Nanobody design against an RCK N-terminal domain-containing protein

A phenylalanine in a target loop, flanked by an asparagine and a tyrosine, lay at the heart of this site, with helix and strand residues around it. The target was an RCK N-terminal domain-containing protein from Eubacteriales, possibly a single domain of it, and the binder was a nanobody. Every structure and outcome here was computed, so effects on binding are plausible estimates and not measurements.

Target sequence: MVVIFTGSNEIDKILEAEIKGSMVVSYADFIVEDDKFKNQTVILAGSAIEKDFRKYLYLLRSKNIRVILLLNNEKDENTKIALENGIYDLIFGNFYPSQIKDILDNPKTFADISKIYRKLFNIQIKKKIRKDFNNGKK

Starting nanobody: EVQLVESGGGLVQTGDSLRLSCAASGSKKGLFTKAWFRQAPGKQRELVARVAPLGETEYADFAKVRFTISRDTAKQTVYLQMSSLRPEDTAVYYCAVITPDVTYWGQGTQVTVSS

Folding the sequences together gives this model.
Amino acid sequence: MVVIFTGSNEIDKILEAEIKGSMVVSYADFIVEDDKFKNQTVILAGSAIEKDFRKYLYLLRSKNIRVILLLNNEKDENTKIALENGIYDLIFGNFYPSQIKDILDNPKTFADISKIYRKLFNIQIKKKIRKDFNNGKK
Amino acid sequence: EVQLVESGGGLVQTGDSLRLSCAASGSKKGLFTKAWFRQAPGKQRELVARVAPLGETEYADFAKVRFTISRDTAKQTVYLQMSSLRPEDTAVYYCAVITPDVTYWGQGTQVTVSS
């Protein structure tokens, strides 16, 4: 079962029409409070969660709910929070519903988002350079 | 293909208000950024305002106080409410729809603000 909650009735209806077997919910709390959503998938807009996004994601993940997260851009505060919670199914900015269908069938891995992770967490990778060689060319 | 038709331009006086509309039609469906750009004679085309698929807005500095972008996603329409118009706002205003692949442009609507 695929659940849709974007905070916009218009967007919810567009996605429901494009994704077979999906359902729209009107309340974010319904997804985390009702046991029928355990082990299911949610398509969520980060902007639709007005209170404590970090806590909300924790509750979803604690129920083994797969999250496909719609975000404005890679630098969104909620992007970092999502990555901290092992959520890699991220869509930024402009999108076609077909991108969501592709992710439903082909979950993203850490490798798929690792460059975003490196940038957001300021991870530097240093290579040792042998003294008897010049730096390599790219 | 997406076709964009702007309306609502015209000749107004300093201090007046105008509302621009842009209707999108065509076969492409998706959740895209909608934007208004403008181009004054002898100048490069510049962003006025944009609204992201999830509703976040961005404005150029000159537009932040006086202009408001809005949309009706069901009607595939984007609006620009302009108030306190000044002669320097005189330009051709262009609607744009920004997809993952390409940006679609309207033909433009002239806004002329007289002293």
């Amino acid at each position: 079962m695929v659940v849709i909650f974007t905070g916009s009735n218009e967007i919810d209806k567009i996605l429901e029409a494009e994704i077979k077997g999906s359902m729209v919910v009107s309340y974010a709390d319904f997804i985390v409070e009702d046991d029928k959503f355990k082990n299911q998938t949610v398509i969520l807009a980060g902007s639709a969660i007005e209170k404590d996004f970090r806590k909300y994601l924790y509750l979803l993940r604690s129920k083994n709910i797969r999250v496909i997260l719609l975000l404005n851009n890679e630098k969104d505060e909620n992007t970092k929070i999502a990555l901290e919670n092992g959520i890699y199914d991220l869509i930024f900015g402009n999108f076609y519903p077909s991108q969501i269908k592709d992710i439903l069938d082909n979950p993203k891995t850490f490798a798929d988002i690792s460059k975003i992770y490196r940038k957001l967490f300021n991870i530097q990778i240093k290579k040792k350079i042998r003294k008897d060689f010049n730096n390599g060319k790219k | 293909e997406v076709q964009l038709v702007e309306s609502g331009g015209g000749l107004v006086q300093t201090g007046d208000s105008l509302r621009l509309s842009c209707a999108a039609s065509g076969s492409k469906k998706g959740l895209f950024t909608k934007a208004w750009f403008r181009q004054a004679p002898g100048k490069q085309r510049e962003l006025v305002a944009r609204v992201a698929p999830l509703g976040e807005t961005e404005y150029a500095d000159f537009a932040k106080v006086r202009f408001t972008i809005s949309r009706d996603t069901a009607k595939q329409t984007v609006y620009l409410q302009m108030s306190s118009l000044r002669p320097e706002d005189t330009a051709v205003y262009y609607c744009a729809v920004i997809t993952p692949d390409v940006t679609y442009w309207g033909q433009g609507t002239q806004v002329t603000v007289s002293s």

Numbering runs sequentially along each chain and follows no antibody scheme. All mutations were in the binder, and each round was compared with the parent sequence, the best design up to that point.

At the start, the binder's CDR1 lay along target N94, F95 and Y96, with a backbone-to-backbone hydrogen bond from binder L31 to target F95. CDR2 reached target A45, L70, L71 and N72, CDR3 met target N94 and Y96, and framework T73 hydrogen-bonded to target E10.

Round 1. F32P in CDR1 with D101P in CDR3 underperformed in silico. Binder F32 had rested against target Y96, and binder D101 had hydrogen-bonded to the same tyrosine. The variant could not be docked with confidence. Proline offers neither an aromatic ring nor a polar side chain, and it constrains the backbone, so either mutation could have disturbed the fit. The starting sequence remained the parent.

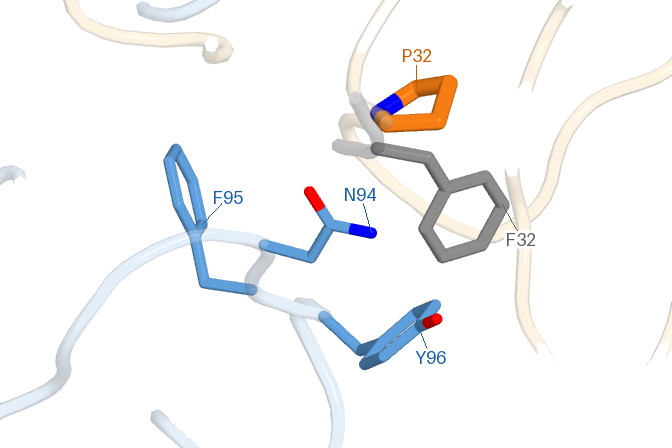
F32P beside target N94, F95 and Y96, with the old side chain in gray, the new one in orange and target residues in blue. In every panel, a dashed line is a polar contact in that particular model; a bond that most other predictions lack is treated as absent in the text.

Round 2. F32Y in CDR1 with P53H and L54W in CDR2 was strongly disfavored by the calculation and was dropped. In the parent, binder F32 met target Y96, P53 lay against target G93 and N94, and L54 sat among target A45, L70 and L71. No reliable pose emerged. All the replacements were larger, which suggested crowding, though their effects could not be separated.

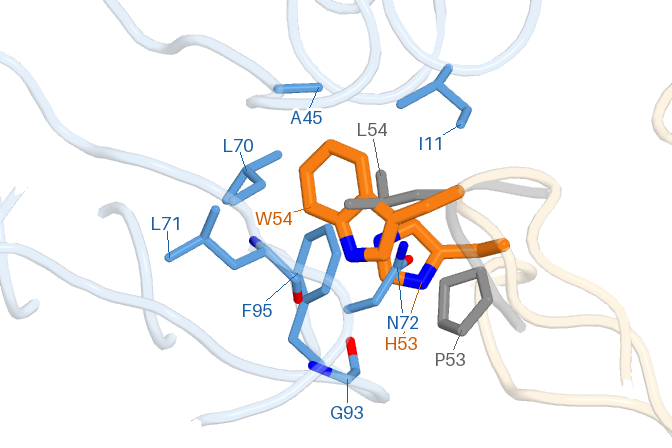
L54W and P53H overlaid on the parent's pose, near target A45, L70, L71, G93 and F95.

Round 3. A52Q in CDR2 with P100N in CDR3 was predicted to be advantageous. Binder A52 had only grazed target N72, whereas the longer glutamine settled against it. Binder P100 had leaned on target N94 and Y96, and its asparagine replacement hydrogen-bonded to N94. Binder F32 also gained contact with target N94, and P53 and L54 with target F95, while binder D101 lost its bond to target Y96. Amides, which both donate and accept hydrogen bonds, plausibly suited these asparagine-bearing loops. Both mutations entered the parent sequence.

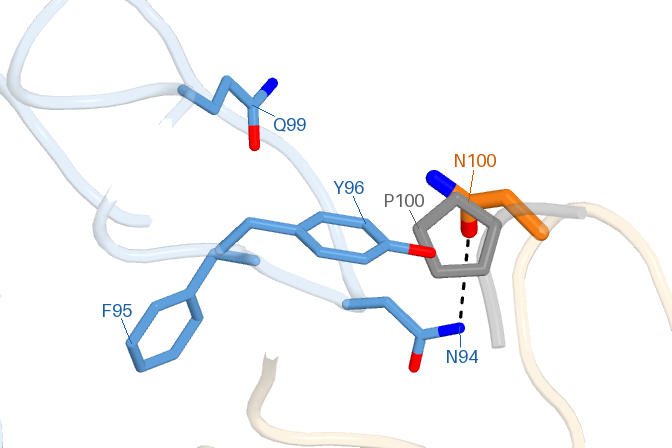
P100N with target N94, F95, Y96 and Q99.

Round 4. G30Y in CDR1 with T99W in CDR3 underperformed badly in silico. Binder G30 had just brushed target F95 and Y96, and binder T99 had scarcely reached target N94. Large rings might have extended these marginal contacts, but the model found no dependable binding arrangement. The old contacts did not reveal which ring was at fault, and neither was kept.

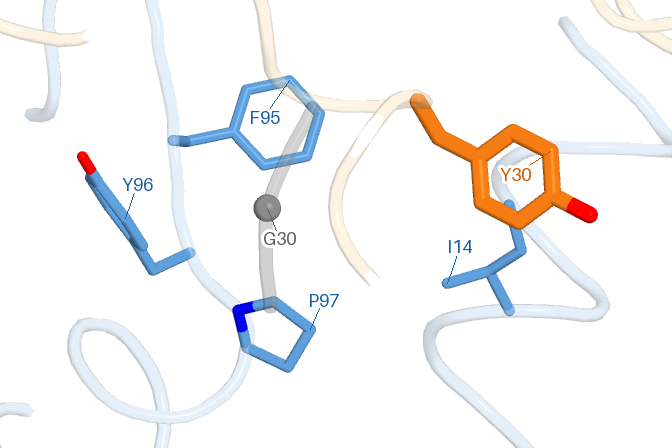
G30Y overlaid on the parent's pose, near target I14, F95, Y96 and P97.

Round 5. F32Y in CDR1 with Q52K and P53L in CDR2 was predicted to be severely damaging. Binder F32 had contacted target N94 and Y96, Q52 had met target N72, and P53 had fitted against target G93, N94 and F95. The variant's placement was uncertain. As in round 2, tyrosine at 32 accompanied loss of the proline, whose compact ring may have held CDR2 in shape. The parent stood.

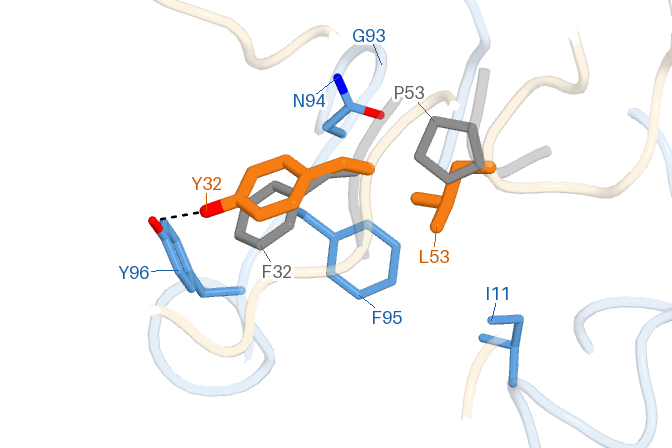
P53L and F32Y with target I11, G93, N94, F95 and Y96.

Round 6. F32Q in CDR1 with P53M and L54S in CDR2 was heavily disfavored by the calculation and discarded. The original side chains had covered target G93 through Y96, with binder L54 also reaching target A45, L70 and L71. No trustworthy complex was modelled. Glutamine and serine would cover nonpolar surface poorly, and methionine lacks proline's rigidity, so several explanations were possible.

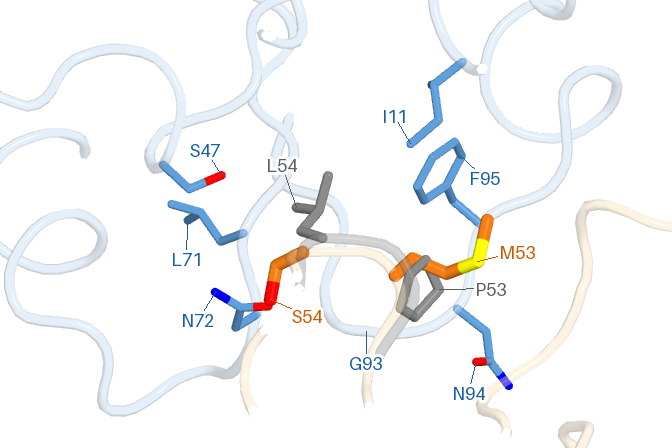
L54S and P53M overlaid on the parent's pose, near target L71, N72, G93, N94 and F95.

Round 7. K29W and G30L in CDR1 with E56D in CDR2 outperformed the parent in silico. Binder K29 had skimmed target Y96 and P97, and W29 made no persistent contact. Leucine at 30 reached target I14, which glycine had not. Binder E56 had hydrogen-bonded to target N73, while D56 made a backbone hydrogen bond with target N72 and kept the contact with that residue. Binder L31 also reached target I14, and K28 formed a salt bridge with target E18. Better coverage of this helix was a likely benefit, although no mutation was tested alone. All three were carried forward.

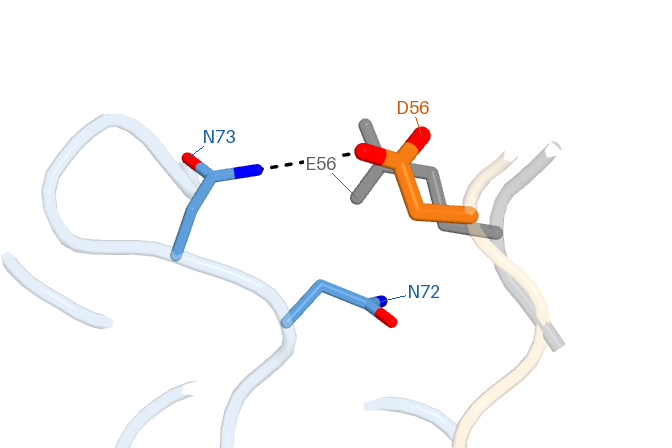
E56D beside target N72 and N73.

Round 8. L31W with F32V, both in CDR1, was predicted to be tolerated, performing about as well as the parent. Binder L31 had nestled among target I11, I14, F95 and P97. Tryptophan gave up I11, added target L15 and Y96, and kept the backbone bond to F95. Valine at 32 still met target N94 and Y96, so that contact did not require an aromatic ring. However, the links from binder K28 to target E18 and from binder T73 to target E10 disappeared, perhaps offsetting any gain. The parent was retained.

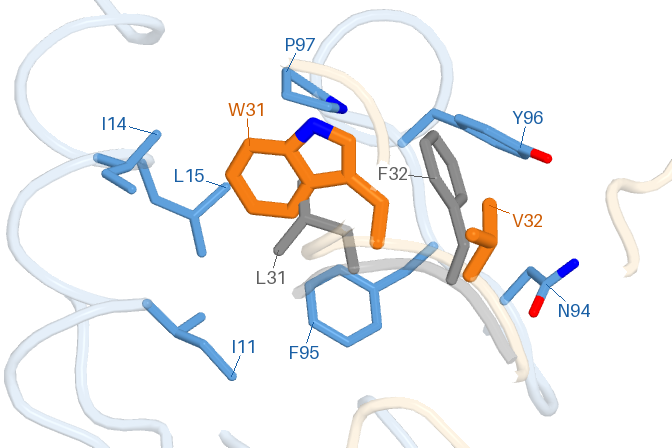
L31W and F32V with target I11, I14, L15 and N94 through P97.

Round 9. T33Q in CDR1 with P53S in CDR2 fell far short of the parent in silico and was rejected. Binder T33 had held target N94 through both backbone and side-chain hydrogen bonds, and glutamine kept only the backbone one. Serine at 53 bonded to the backbone of target G93 and still touched F95, but lost proline's close fit against G93 and N94. Binder Q52 also lost a bond to the backbone of target N72. The new hydrogen bond apparently could not compensate for these losses.

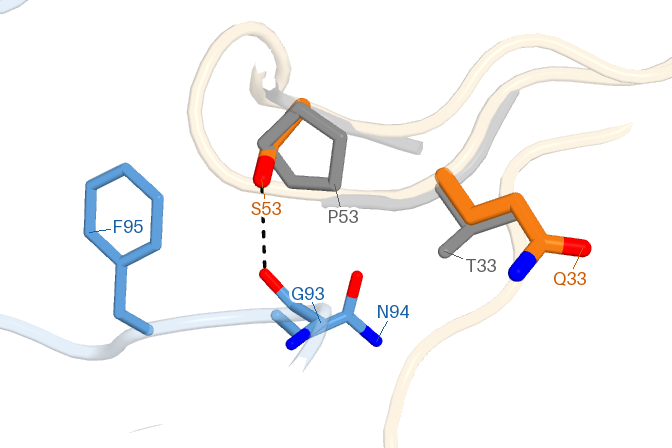
P53S and T33Q with target G93, N94 and F95.

Round 10. F32H in CDR1, L54E in CDR2 and I98M in CDR3 were together predicted to be highly damaging. Binder F32 had lain against target N94 and Y96, and I98 had made a backbone hydrogen bond with N94. The model could not place the variant confidently. Binder L54 had occupied the hydrophobic patch of target A45, L70, L71 and F95, where burying a charged glutamate would probably be costly. None of the mutations was kept.

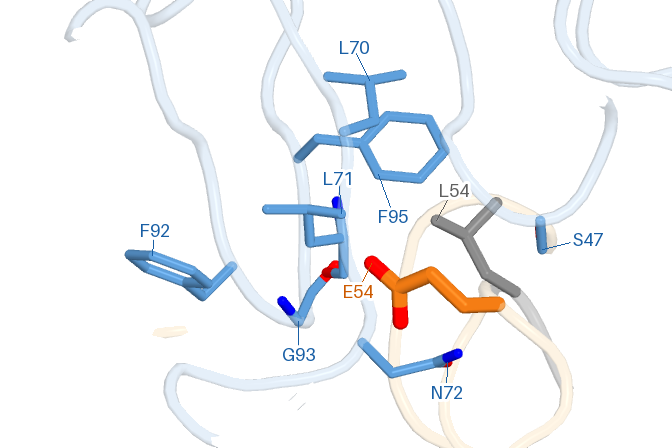
L54E overlaid on the parent's pose, near target L70, L71, N72 and F95.

Round 11. The calculation strongly disfavored F32R in CDR1 with L54V in CDR2, and the parent stayed. No convincing pose was obtained. Arginine brought a long, charged side chain to the position that had met target N94 and Y96. Valine kept position 54 hydrophobic, but may have been too short to span target A45, L70, L71 and F95 as leucine had.

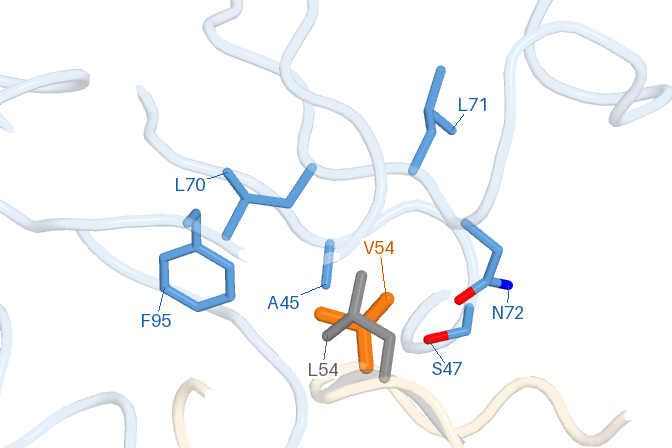
L54V with target A45, L70, L71 and F95.

Round 12. K34Q in CDR1 with D56S in CDR2 was favored by the calculation. Neither lysine nor glutamine at 34 made lasting contact with the target. Serine at 56 preserved aspartate's backbone hydrogen bond and contact with target N72, so these needed no negative charge. The contacts did not explain the improvement. Both mutations joined the parent sequence.

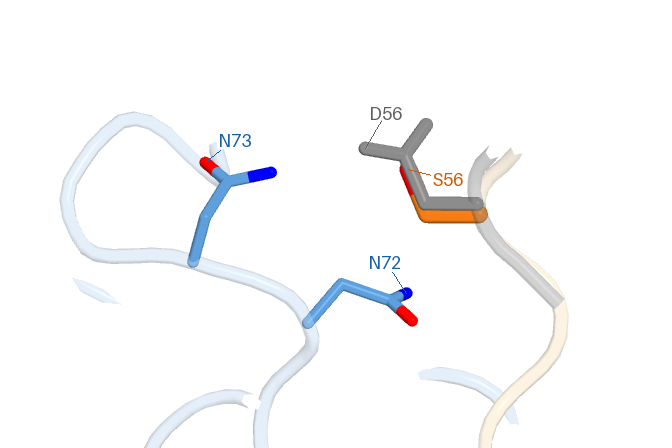
D56S beside target N72 and N73.

Round 13. L31Q in CDR1 with L54W in CDR2 underperformed by a wide margin in silico. Glutamine kept the backbone bond and contact with target F95 but lost target I11, I14 and P97. Tryptophan retained leucine's partners and added target I11. Binder L30 shifted from target I14 to I11, K28 stopped packing against target E18, and at target N72, binder S56 gained a hydrogen bond while Q52 lost one. A polar residue at 31 probably covered the hydrophobic surface poorly, though the bulkier 54 may also have displaced the loops. Neither was adopted.

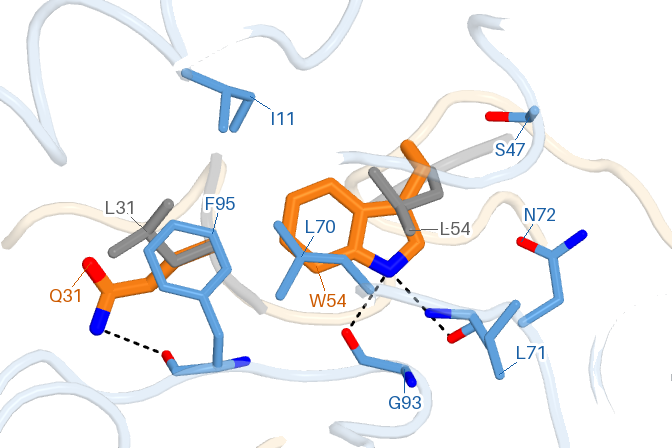
L54W and L31Q with target I11, L70, L71, N72 and F95.

Round 14. S56Q in CDR2 with I98D and T99Y in CDR3 was disfavored by the calculation. Glutamine at 56 still touched target N72 but traded the backbone bond there for a bond to target N73, resembling the earlier glutamate. Aspartate at 98 kept the backbone bond to target N94, and tyrosine at 99 turned a glancing contact with target Y96 into a firm one. Binder L31 gained target L15, but P53 lost target N94, and N100 lost its bond to N94 and its packing against Y96. Those losses at the central loop seemed to outweigh the additions, and the parent was unchanged.

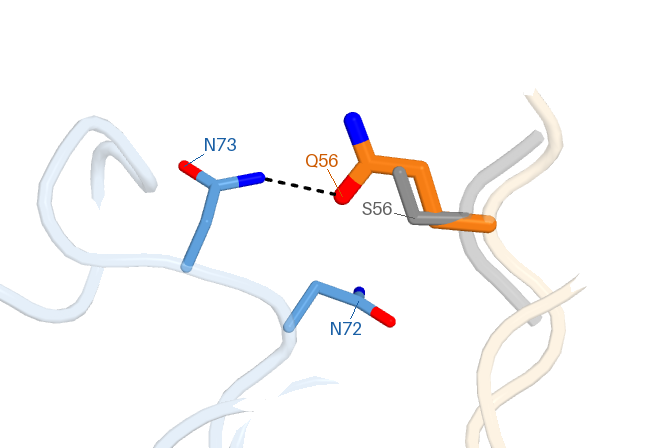
S56Q beside target N72 and N73.

Round 15. L30D and T33F in CDR1 with T99I in CDR3 were predicted to be very damaging and were set aside. The variant had no well-defined pose. Binder L30 had rested on target E10 and I14, where aspartate would face a like charge and a hydrophobic side chain. Phenylalanine at 33 could not reproduce threonine's side-chain bond to target N94. Binder T99 had touched target N94 and Y96 only lightly, leaving its role unclear.

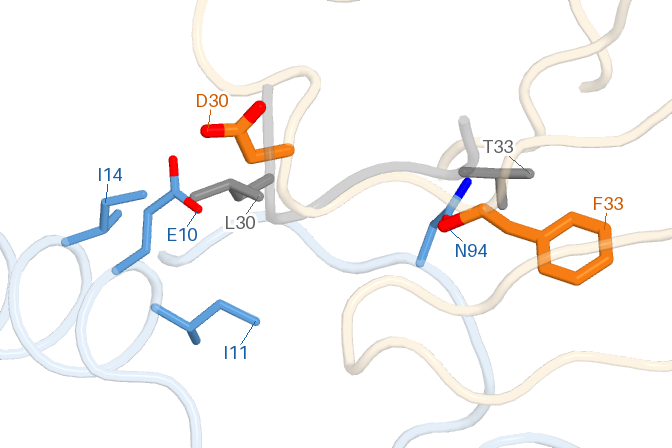
L30D and T33F with target E10, I11, I14 and N94.

Round 16. K28T with L31I, both in CDR1, underperformed in silico and was not kept. Binder K28 had lain against target I14 and formed the salt bridge with target E18, whereas the short, neutral threonine only grazed I14. Isoleucine at 31 kept target I14 and F95, including the backbone bond, but lost target I11 and P97. Both the missing charge and the earlier branching of isoleucine could have contributed.

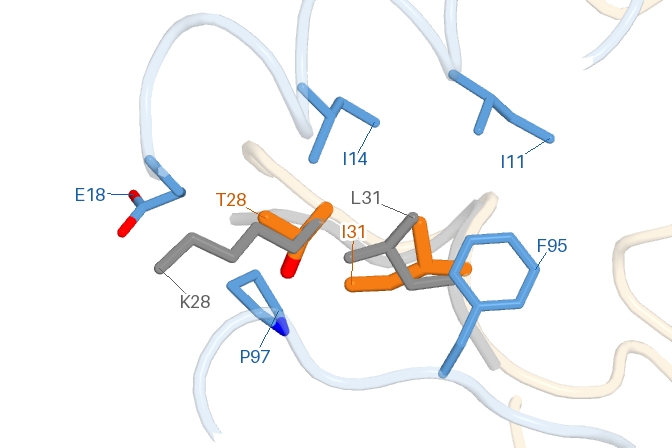
L31I and K28T with target I11, I14, E18, F95 and P97.

The best design was the one from round 12, carrying K29W, G30L, K34Q, A52Q, E56S and P100N. It far outperformed the starting nanobody in silico, and its interface was predicted with confidence.

Final nanobody: EVQLVESGGGLVQTGDSLRLSCAASGSKWLLFTQAWFRQAPGKQRELVARVQPLGSTEYADFAKVRFTISRDTAKQTVYLQMSSLRPEDTAVYYCAVITNDVTYWGQGTQVTVSS

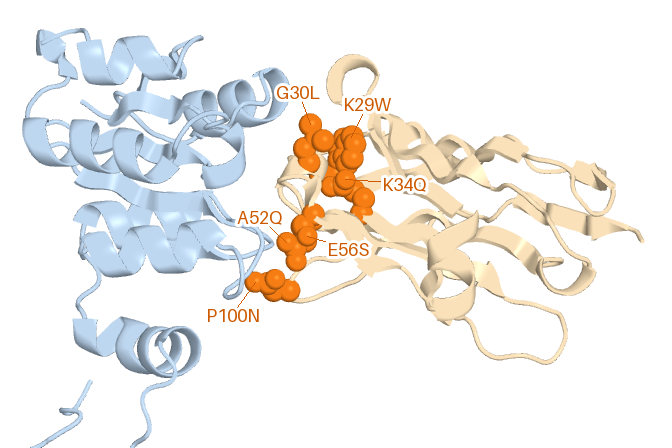
The whole final complex, with the target in pale blue, the binder in pale orange and side chains that differ from the start as orange spheres.

The predictions favored a binder that gripped target F95 between hydrophobic side chains and surrounded target N94 with hydrogen bonds. Because mutations came in groups, the preferences at single positions remain inferences. Binder 31 suited leucine, or tryptophan alongside V32, against target I14, F95 and P97, with its backbone bonded to F95. Binder 54 did best as leucine against target A45, L70, L71 and F95, and binder 53 as proline. Binder 32 suited a nonpolar residue, phenylalanine or valine, against target N94 and Y96.

Around this core, the calculations favored T33, N100 and the backbone at 98 bonding to target N94, with Q52 and a short polar residue at 56 beside target N72. Along the helix they favored leucine at 30 on target I14 and lysine at 28 opposite target E18, while framework T73 kept its bond to target E10. They argued against polar or charged residues at binder 31, 32 and 54, an acid at 30, replacing P53 or T33, and adding bulky contacts at the expense of those already made with target N94.